The target is a CBS domain-containing protein from Actinomycetota: MQVRNGMSSVVLTVGPDHTLRDAARQMTNRRVGAAVVLDPDGAGPAIITERDLLLSLAAGEDPDAERVGRHLTSDVVYAAPNWSLEEAAAAMVRGQFRHLIVIDGGSVCGLLSMRDIVRCWTEDGSICDVPEGARFLRTA

The starting binder is an antibody Fv: VH: QVQLQESGPGLVAPSQSLSITCTVSGFFVEFYEVNWVRQPPGKGLEWLGMIDFAGDTYYNSALKSRLSISKDNSKSQVFLKMNSLHTDDTARYYCARASHYGMAYWGQGTTVTVSS VL: DIVLTQSPASLSASVGETVTITCRASGNIKYRLAWYQQKQGKSPQLLVYYADVLEDGVPSRFSGSGSGTQYSLKINSLQPDDFGSYYCQHLYKQTSTFGGGTKLEIK

Structure prediction before any mutation:
Amino acid sequence: MQVRNGMSSVVLTVGPDHTLRDAARQMTNRRVGAAVVLDPDGAGPAIITERDLLLSLAAGEDPDAERVGRHLTSDVVYAAPNWSLEEAAAAMVRGQFRHLIVIDGGSVCGLLSMRDIVRCWTEDGSICDVPEGARFLRTA
Amino acid sequence: QVQLQESGPGLVAPSQSLSITCTVSGFFVEFYEVNWVRQPPGKGLEWLGMIDFAGDTYYNSALKSRLSISKDNSKSQVFLKMNSLHTDDTARYYCARASHYGMAYWGQGTTVTVSS
Amino acid sequence: DIVLTQSPASLSASVGETVTITCRASGNIKYRLAWYQQKQGKSPQLLVYYADVLEDGVPSRFSGSGSGTQYSLKINSLQPDDFGSYYCQHLYKQTSTFGGGTKLEIK
Repeated sequence: MQVRNGMSSVVLTVGPDHTLRDAARQMTNRRVGAAVVLDPDGAGPAIITERDLLLSLAAGEDPDAERVGRHLTSDVVYAAPNWSLEEAAAAMVRGQFRHLIVIDGGSVCGLLSMRDIVRCWTEDGSICDVPEGARFLRTA
Repeated sequence: QVQLQESGPGLVAPSQSLSITCTVSGFFVEFYEVNWVRQPPGKGLEWLGMIDFAGDTYYNSALKSRLSISKDNSKSQVFLKMNSLHTDDTARYYCARASHYGMAYWGQGTTVTVSS
Repeated sequence: DIVLTQSPASLSASVGETVTITCRASGNIKYRLAWYQQKQGKSPQLLVYYADVLEDGVPSRFSGSGSGTQYSLKINSLQPDDFGSYYCQHLYKQTSTFGGGTKLEIK
């Protein structure tokens, strides 16, 4: 199975200048745990997750004053759509992250979550495995 | 472990061209923005330009006519070329990976001296 | 291009003092500002990004602030390791510039 088989190709996007309340509202309305952050005025694609929102809430911050750009997930991992789904799952477990941004031809084309992998696995009956010779991430 | 390493010619004559290679490891260059920065001896940092994950390039407007940035994703390399060198181009040249409104990972830099 | 005017150009201070370095942008950069420390002979190190977010591993005595065109880096209770050069950088839109730098020296 490939990343494209499990990824969500209709991705919730927000800007870095949106408030955390707006991001939370949109994620709730779309029933997603993360949004891709796109900034036409700056850095390449990033992610904000439910965990990032929870950390801000725990710190006592005002969700109407806090901006998405201040709360980006710091260790974003990227993948191509033809990469191995099994290696993606292994990387998430090892690296303790639960989302990756899928990029094709220089554009964001999807978002893959651990939840998406579990859905593919249970519906297909597949067992996650790392095939000999296959790599999720190329070593330099 | 994210690493960047610059490799350049050291000494170059005026009016010649400069080519520097940034070799990276610990990340895939097709997914990140790589920036070039230089620092003349005893002076501040000067942004030269960058190549984004889509391969689009952007340059310091004062130097744009002399600069070219490119990359080879399969070799994990980013390239800087500067034409028509002057002695004022003597500097330490860095490549750095930009991420989320900052550049957290820098190479050690390579010194280029432009002298006859 | 947006120009960053960093001040002061040099600053002398004693261990334990609090100092502030300012960076003024020629246009609104919407928090897209980073601060770097550079020790003699070393590569720059990121301290603060998005105006006020502290990079992992940076001591909490460093803090960034500001909005619009006015930004500051504050260093509380200076330590010997804090002396060196400091630079601001904007990352607004597809181009970037650095401020002129601030050399922080022991008094």

Numbering runs sequentially along each chain. Binder residues are labeled heavy or light, and all others belong to the target. The site includes an acidic loop around Asp39 and Asp41, with Asp17 nearby, a basic patch at Arg67 and Arg70, and a hydrophobic surface around Tyr78, Trp83 and Ile103. All structures and binding outcomes here are computational estimates, and none has been measured.

The starting design is the current lead as we begin. Step one puts tyrosine in place of heavy His100, which rests against Ala46, Leu72 and Val76, and glutamate in place of light Lys93, which salt-bridges Asp41. Together they yield a far looser predicted binder. The model finds no reliable pose. Tyrosine may be too bulky, and glutamate may repel Asp41.

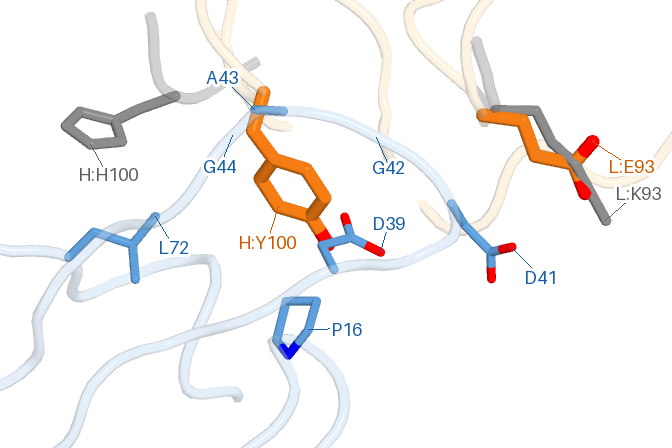
Heavy Tyr100 and light Glu93, laid onto the earlier pose near Asp39, Asp41 and Leu72, with old side chains gray, new ones orange and target residues blue. Only one of the repeated predictions is pictured each time, with dashes for its possible hydrogen bonds; the text goes by what most predictions agree on, which may be fewer bonds.

Next, consider tryptophan in place of heavy Phe53, which lies against Pro45 and Gly106, with lysine in place of heavy Tyr101, which hydrogen-bonds to Asp39 and touches Ala43 and Leu72. Relative to the current lead, predicted affinity is sharply lowered. The pose is uncertain. Tryptophan may crowd its spot, and lysine, though opposite in charge to Asp39, lacks a ring to pack with.

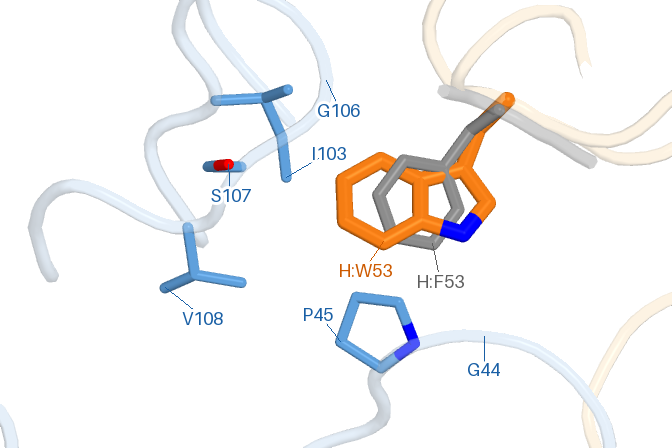
Tryptophan in place of heavy Phe53, with Pro45, Ile103 and Gly106.

Step three has proline in place of heavy Phe28, which touches Trp83, and tyrosine in place of heavy Phe53, the neighbor of Pro45. Carrying these, the binder is greatly impaired in predicted binding. Again no pose is dependable. Proline removes an aromatic contact and constrains the loop, while the added hydroxyl may lack room.

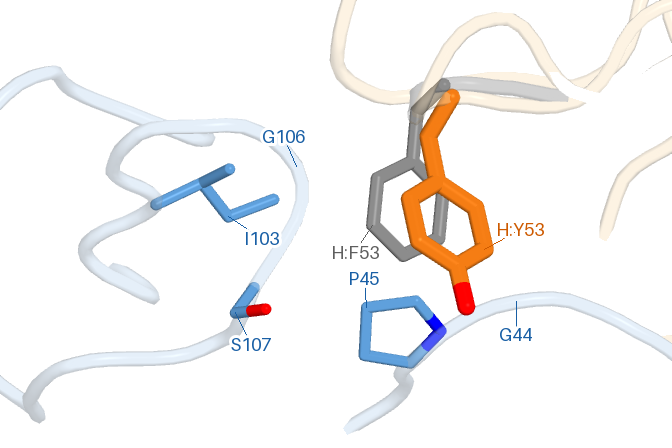
Tyrosine in place of heavy Phe53, laid onto the earlier pose beside Pro45, Ile103 and Gly106.

Heavy Phe31 covers Tyr78, Ala79, Ala80, Trp83 and Ile103. Light Tyr50 hydrogen-bonds to Asp17 and the Pro16 backbone and leans on Gly69 and Arg70. Tryptophan in place of each yields a looser predicted binder. Heavy Trp31 loses Ala79 and Trp83, and light Trp50 still packs but forms neither hydrogen bond. Larger rings evidently need not mean a better fit.

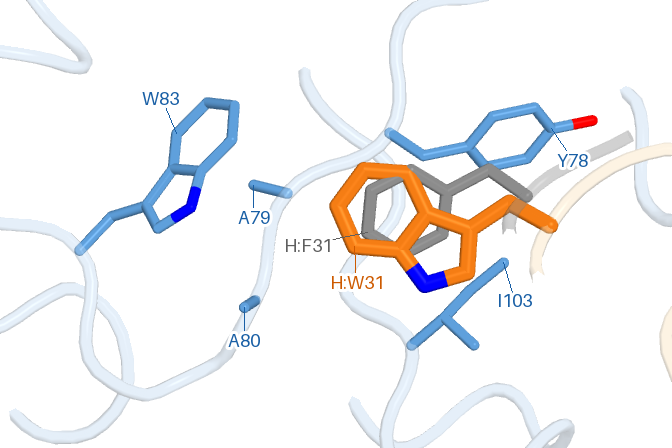
Tryptophan in place of heavy Phe31, with Tyr78, Trp83 and Ile103.

Now take glutamine in place of heavy Glu30, which has no lasting contact, and valine in place of heavy Phe31 on the hydrophobic surface. Computed affinity falls steeply. With no trustworthy pose, we can only infer that valine is too short to span that surface.

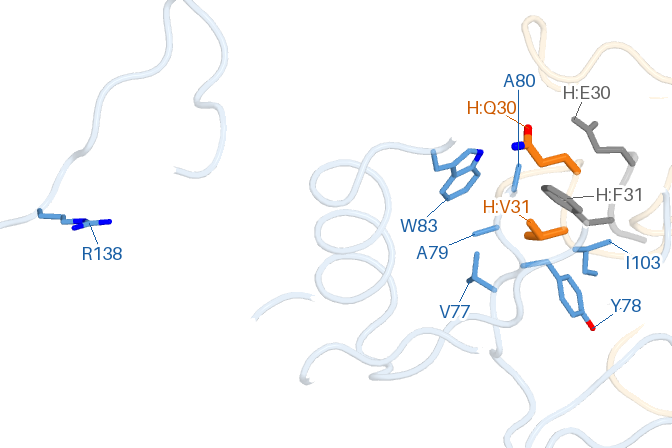
Valine in place of heavy Phe31 and glutamine in place of heavy Glu30, with Tyr78, Trp83 and Arg138.

Step six puts glycine in place of heavy His100 and methionine in place of heavy Tyr101, which both touch Leu72, the tyrosine also bonding to Asp39. The binder is severely impaired in modelled binding. Heavy Gly100 only grazes Ala43 and Ser74, heavy Met101 touches Pro16 instead, and light Lys93 loses its salt bridge. Heavy Ser99 gains a hydrogen bond to the Ser74 backbone, but this apparently cannot replace what the rings supplied.

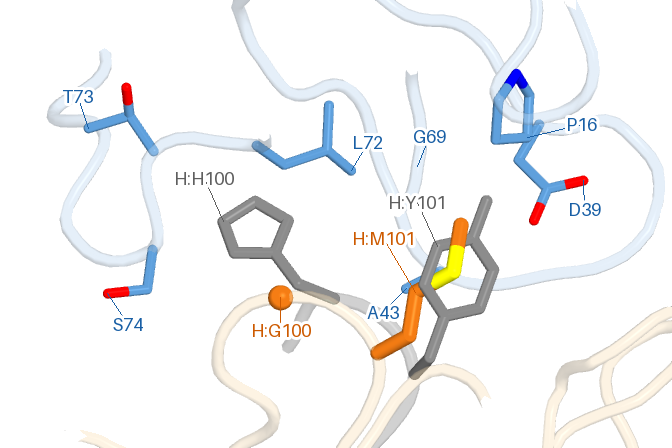
Glycine in place of heavy His100 and methionine in place of heavy Tyr101, with Pro16, Asp39 and Leu72.

Light Tyr31 lies against Arg67, and light Gln94 brushes Pro40. Glutamate in place of the first and isoleucine in place of the second yield a much looser predicted binder. Neither keeps a steady contact, and light Tyr50 loses its bond to Pro16, although the heavy chain gains contacts. Placing an acid near an arginine does not guarantee a salt bridge.

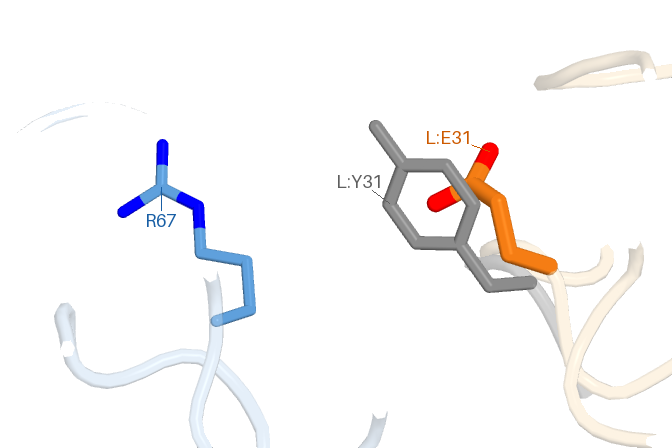
Glutamate in place of light Tyr31, with Arg67.

Consider arginine in place of light Lys30, which salt-bridges Asp41, together with glutamate in place of light Tyr31 beside Arg67. Predicted affinity is greatly lowered. No clear pose emerges. The glutamate is shared with the previous step and is the likelier cause, perhaps because Asp17 and Asp41 lie nearby.

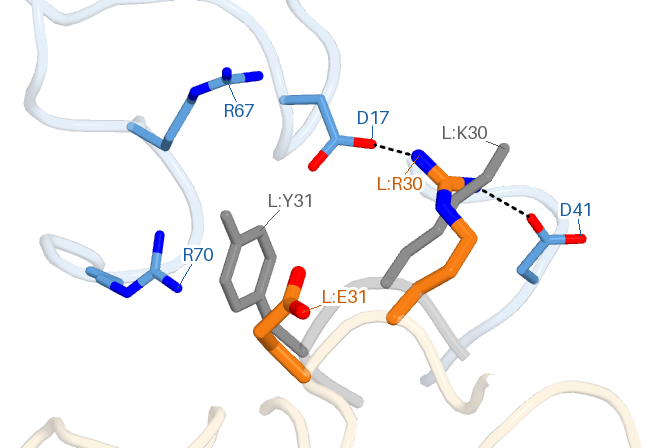
Arginine in place of light Lys30 and glutamate in place of light Tyr31, with Asp17, Asp41 and Arg67.

Step nine has serine in place of heavy Phe28, the partner of Trp83, and glutamate in place of light Asp52, which salt-bridges Arg70. With these, the binder is heavily impaired in predicted binding. Heavy Ser28 loses hold of the target, light Glu52 touches Arg70 without a salt bridge, and light Lys93 loses its bridge too. The extra methylene may misplace the charge, though the lost ring could matter as much.

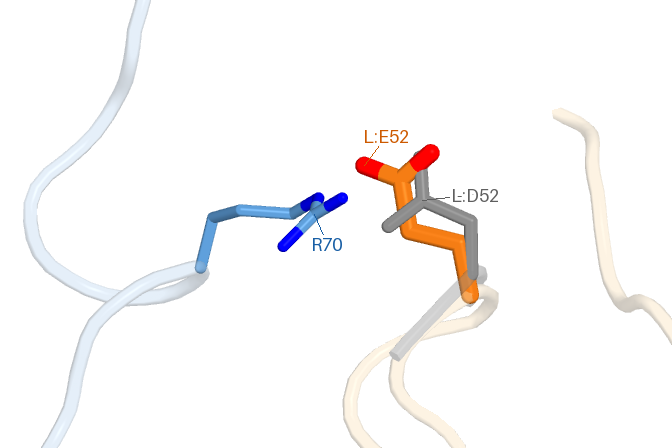
Glutamate in place of light Asp52, with Arg70.

Next come valine in place of heavy Phe31, over Tyr78 and Trp83, and phenylalanine in place of light Tyr50, which bonds to Pro16 and Asp17. These yield a far looser computed binder. The pose is unresolved. Phenylalanine lacks the hydrogen-bonding hydroxyl, but the valine has accompanied a large drop before and could explain this one.

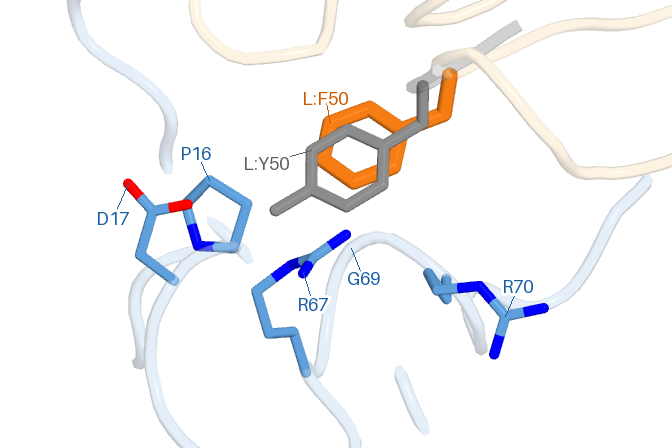
Phenylalanine in place of light Tyr50, with Pro16, Asp17 and Arg70.

Consider leucine in place of both heavy Phe53, against Pro45 and Gly106, and light Tyr31, against Arg67. Predicted affinity is raised, and this design becomes the current lead. Heavy Leu53 keeps those contacts and adds Ile103, while light Leu31 makes no steady contact. Light Tyr50 now packs against Pro16, and heavy Tyr32 loses a bond to the Val76 backbone. A compact, branched side chain plausibly fits beside Pro45 better than the aromatic rings tried there.

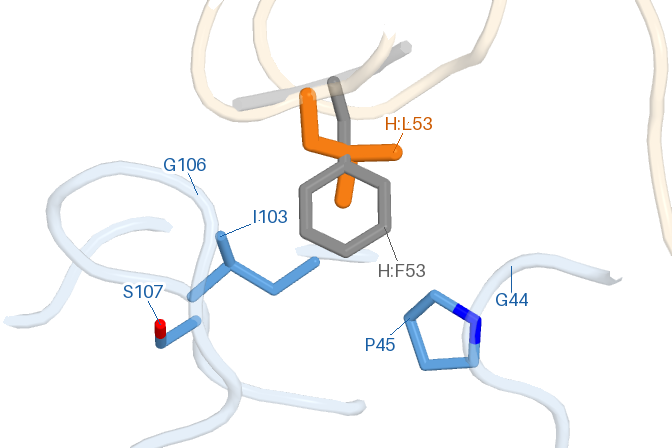
Leucine in place of heavy Phe53, with Pro45, Ile103 and Gly106.

Step twelve puts arginine in place of light Lys30, which now only skims Asp41, and tyrosine in place of light Leu31, which has no regular partner. Carrying these, the binder is improved in predicted binding and becomes the current lead, with heavy Leu53 retained. Light Arg30 salt-bridges Asp41, probably helped by its reach, and light Tyr31 recovers Arg67. Arginine is therefore acceptable here, which adds to the suspicion of glutamate in step eight.

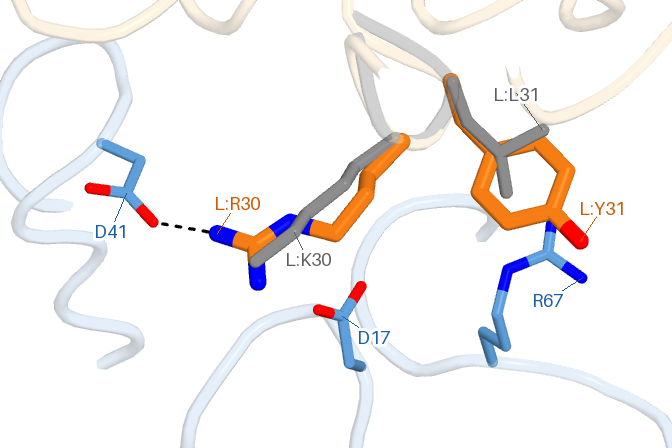
Arginine in place of light Lys30 and tyrosine in place of light Leu31, with Asp17, Asp41 and Arg67.

Methionine in place of light Tyr50, with its bonds to Pro16 and Asp17, and asparagine in place of light Tyr92, which touches Asp41, yield a looser predicted binder. Light Met50 still meets Gly69 and Arg70 but loses the hydrogen bonds. Light Asn92 stays against Asp41, while light Arg32 and light Lys93 lose some of their contact with it. These losses seem to outweigh new heavy-chain contacts with Gly42 and Ala43.

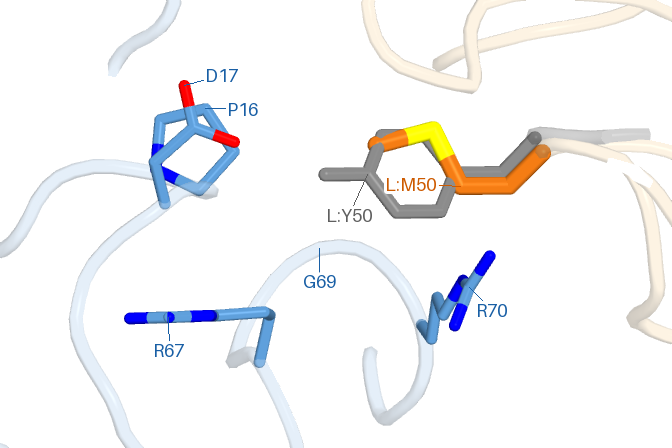
Methionine in place of light Tyr50, with Pro16, Asp17 and Arg70.

Now consider phenylalanine in place of heavy Glu33, which hydrogen-bonds to the Gly44 backbone, and aspartate in place of heavy Ser99, which has no steady partner. Modelled affinity is raised, and both swaps join the current lead. Heavy Phe33 lies on Ala43 and Gly44, while heavy Asp99 only brushes Ala43. Heavy His100 gains hydrogen bonds to Tyr78 and the backbones of Ala43 and Pro45, though light Lys93 gives up some contact with Asp41. A flat ring suits a loop with such small side chains, and the aspartate may help position the histidine, but their contributions cannot be separated.

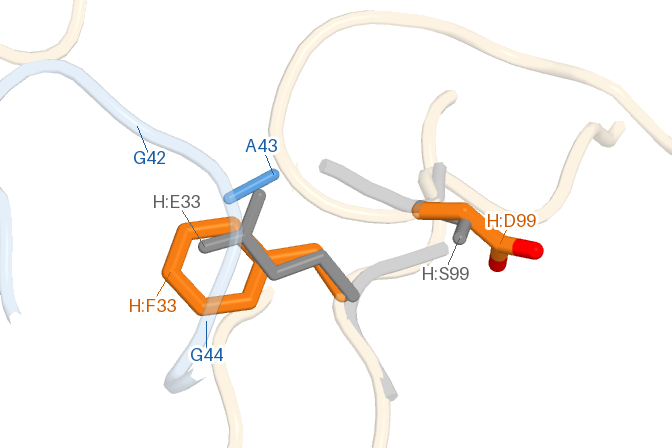
Phenylalanine in place of heavy Glu33 and aspartate in place of heavy Ser99, with Gly42, Ala43 and Gly44.

Step fifteen has valine in place of light Tyr31, against Arg67, and tyrosine in place of light Asp52, which now salt-bridges Arg67 and Arg70. The binder is impaired in predicted binding. Light Val31 makes no lasting contact, light Tyr52 merely rests on Arg70, and heavy His100 loses its bonds to Pro45 and Tyr78. Removing the charge opposite the arginines is a likely cost.

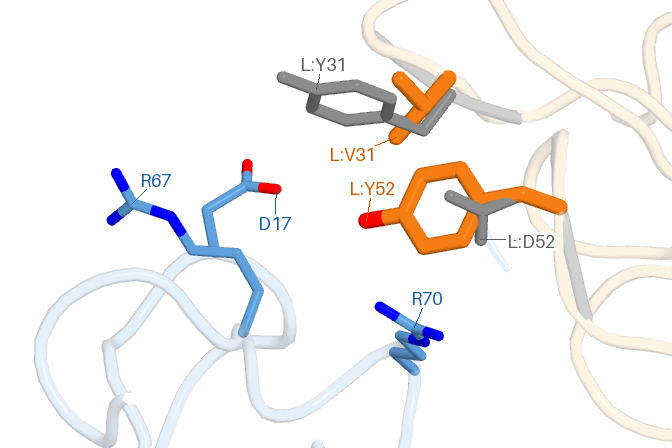
Valine in place of light Tyr31 and tyrosine in place of light Asp52, with Arg67 and Arg70.

Isoleucine in place of heavy Phe31, on the hydrophobic surface, and asparagine in place of light Tyr50, which reaches Pro16, Asp17 and Arg70, yield a far looser predicted binder. The model settles on no convincing pose. Both replacements are smaller and probably cannot cover what the rings did.

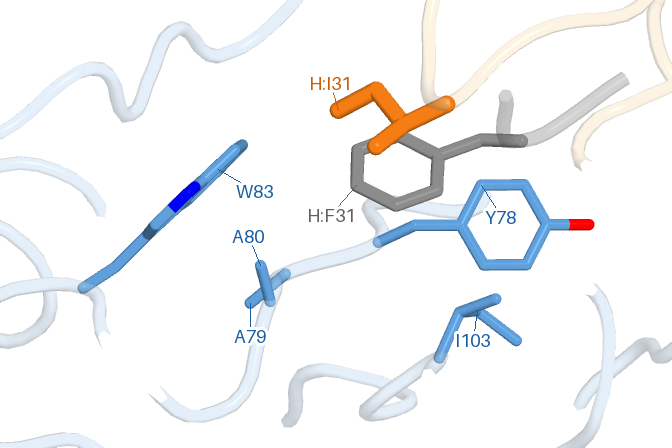
Isoleucine in place of heavy Phe31, with Tyr78, Trp83 and Ile103.

Consider leucine in place of heavy Gly26, which has no steady contact, and tryptophan in place of heavy Phe31, against Tyr78, Ala79, Trp83 and Ile103. Computed affinity is lowered. Heavy Trp31 keeps those partners and heavy Leu26 finds none, so the local contacts do not explain the drop. Heavy His100 loses its bonds to Pro45 and Tyr78, perhaps through a small shift in the pose.

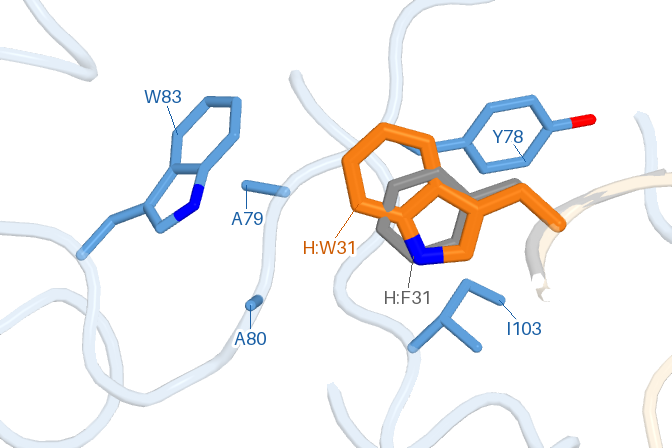
Tryptophan in place of heavy Phe31, with Tyr78, Trp83 and Ile103.

The best design overall comes from step fourteen and carries heavy Phe33, heavy Leu53, heavy Asp99 and light Arg30. It is predicted to bind far better than the start, with a confidently modelled interface.

Its sequence is: VH: QVQLQESGPGLVAPSQSLSITCTVSGFFVEFYFVNWVRQPPGKGLEWLGMIDLAGDTYYNSALKSRLSISKDNSKSQVFLKMNSLHTDDTARYYCARADHYGMAYWGQGTTVTVSS VL: DIVLTQSPASLSASVGETVTITCRASGNIRYRLAWYQQKQGKSPQLLVYYADVLEDGVPSRFSGSGSGTQYSLKINSLQPDDFGSYYCQHLYKQTSTFGGGTKLEIK

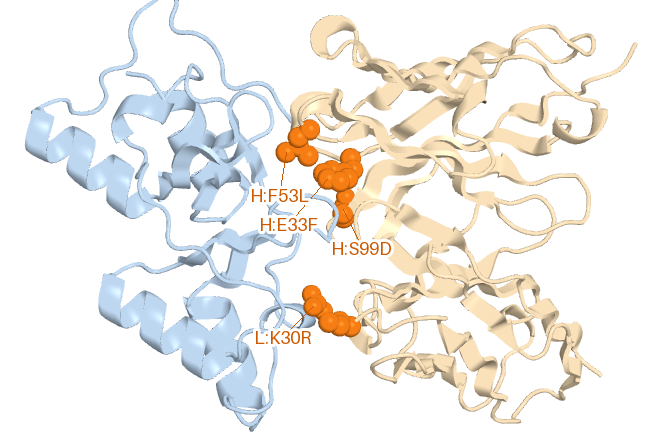
The final complex, with the target pale blue, the binder pale orange and side chains that differ from the start as orange spheres.

Because the swaps come in pairs, preferences at single positions remain inferences. On the heavy chain, the predictions favor hydrophobic side chains of the right size: phenylalanine at 28 and 31 for the surface around Trp83, phenylalanine at 33 over Ala43 and Gly44, and leucine at 53 between Pro45 and Ile103. Heavy His100, with Asp99 beside it, and heavy Tyr101 combine packing with hydrogen bonds at the center.

On the light chain, they favor well-placed charges: Arg30 and Arg32 toward the target's Asp17, Asp39 and Asp41, and Asp52 toward its Arg67 and Arg70. Tyrosine suits light 31, against Arg67, and light 50, where it can bond to Pro16 and Asp17.

The predictions argue against enlarging or shrinking heavy Phe31, putting larger rings at heavy 53, and replacing heavy Phe28, heavy His100, heavy Tyr101, light Tyr50 or light Asp52. They also disfavor glutamate at light 31 or 93, near the target's own acidic residues.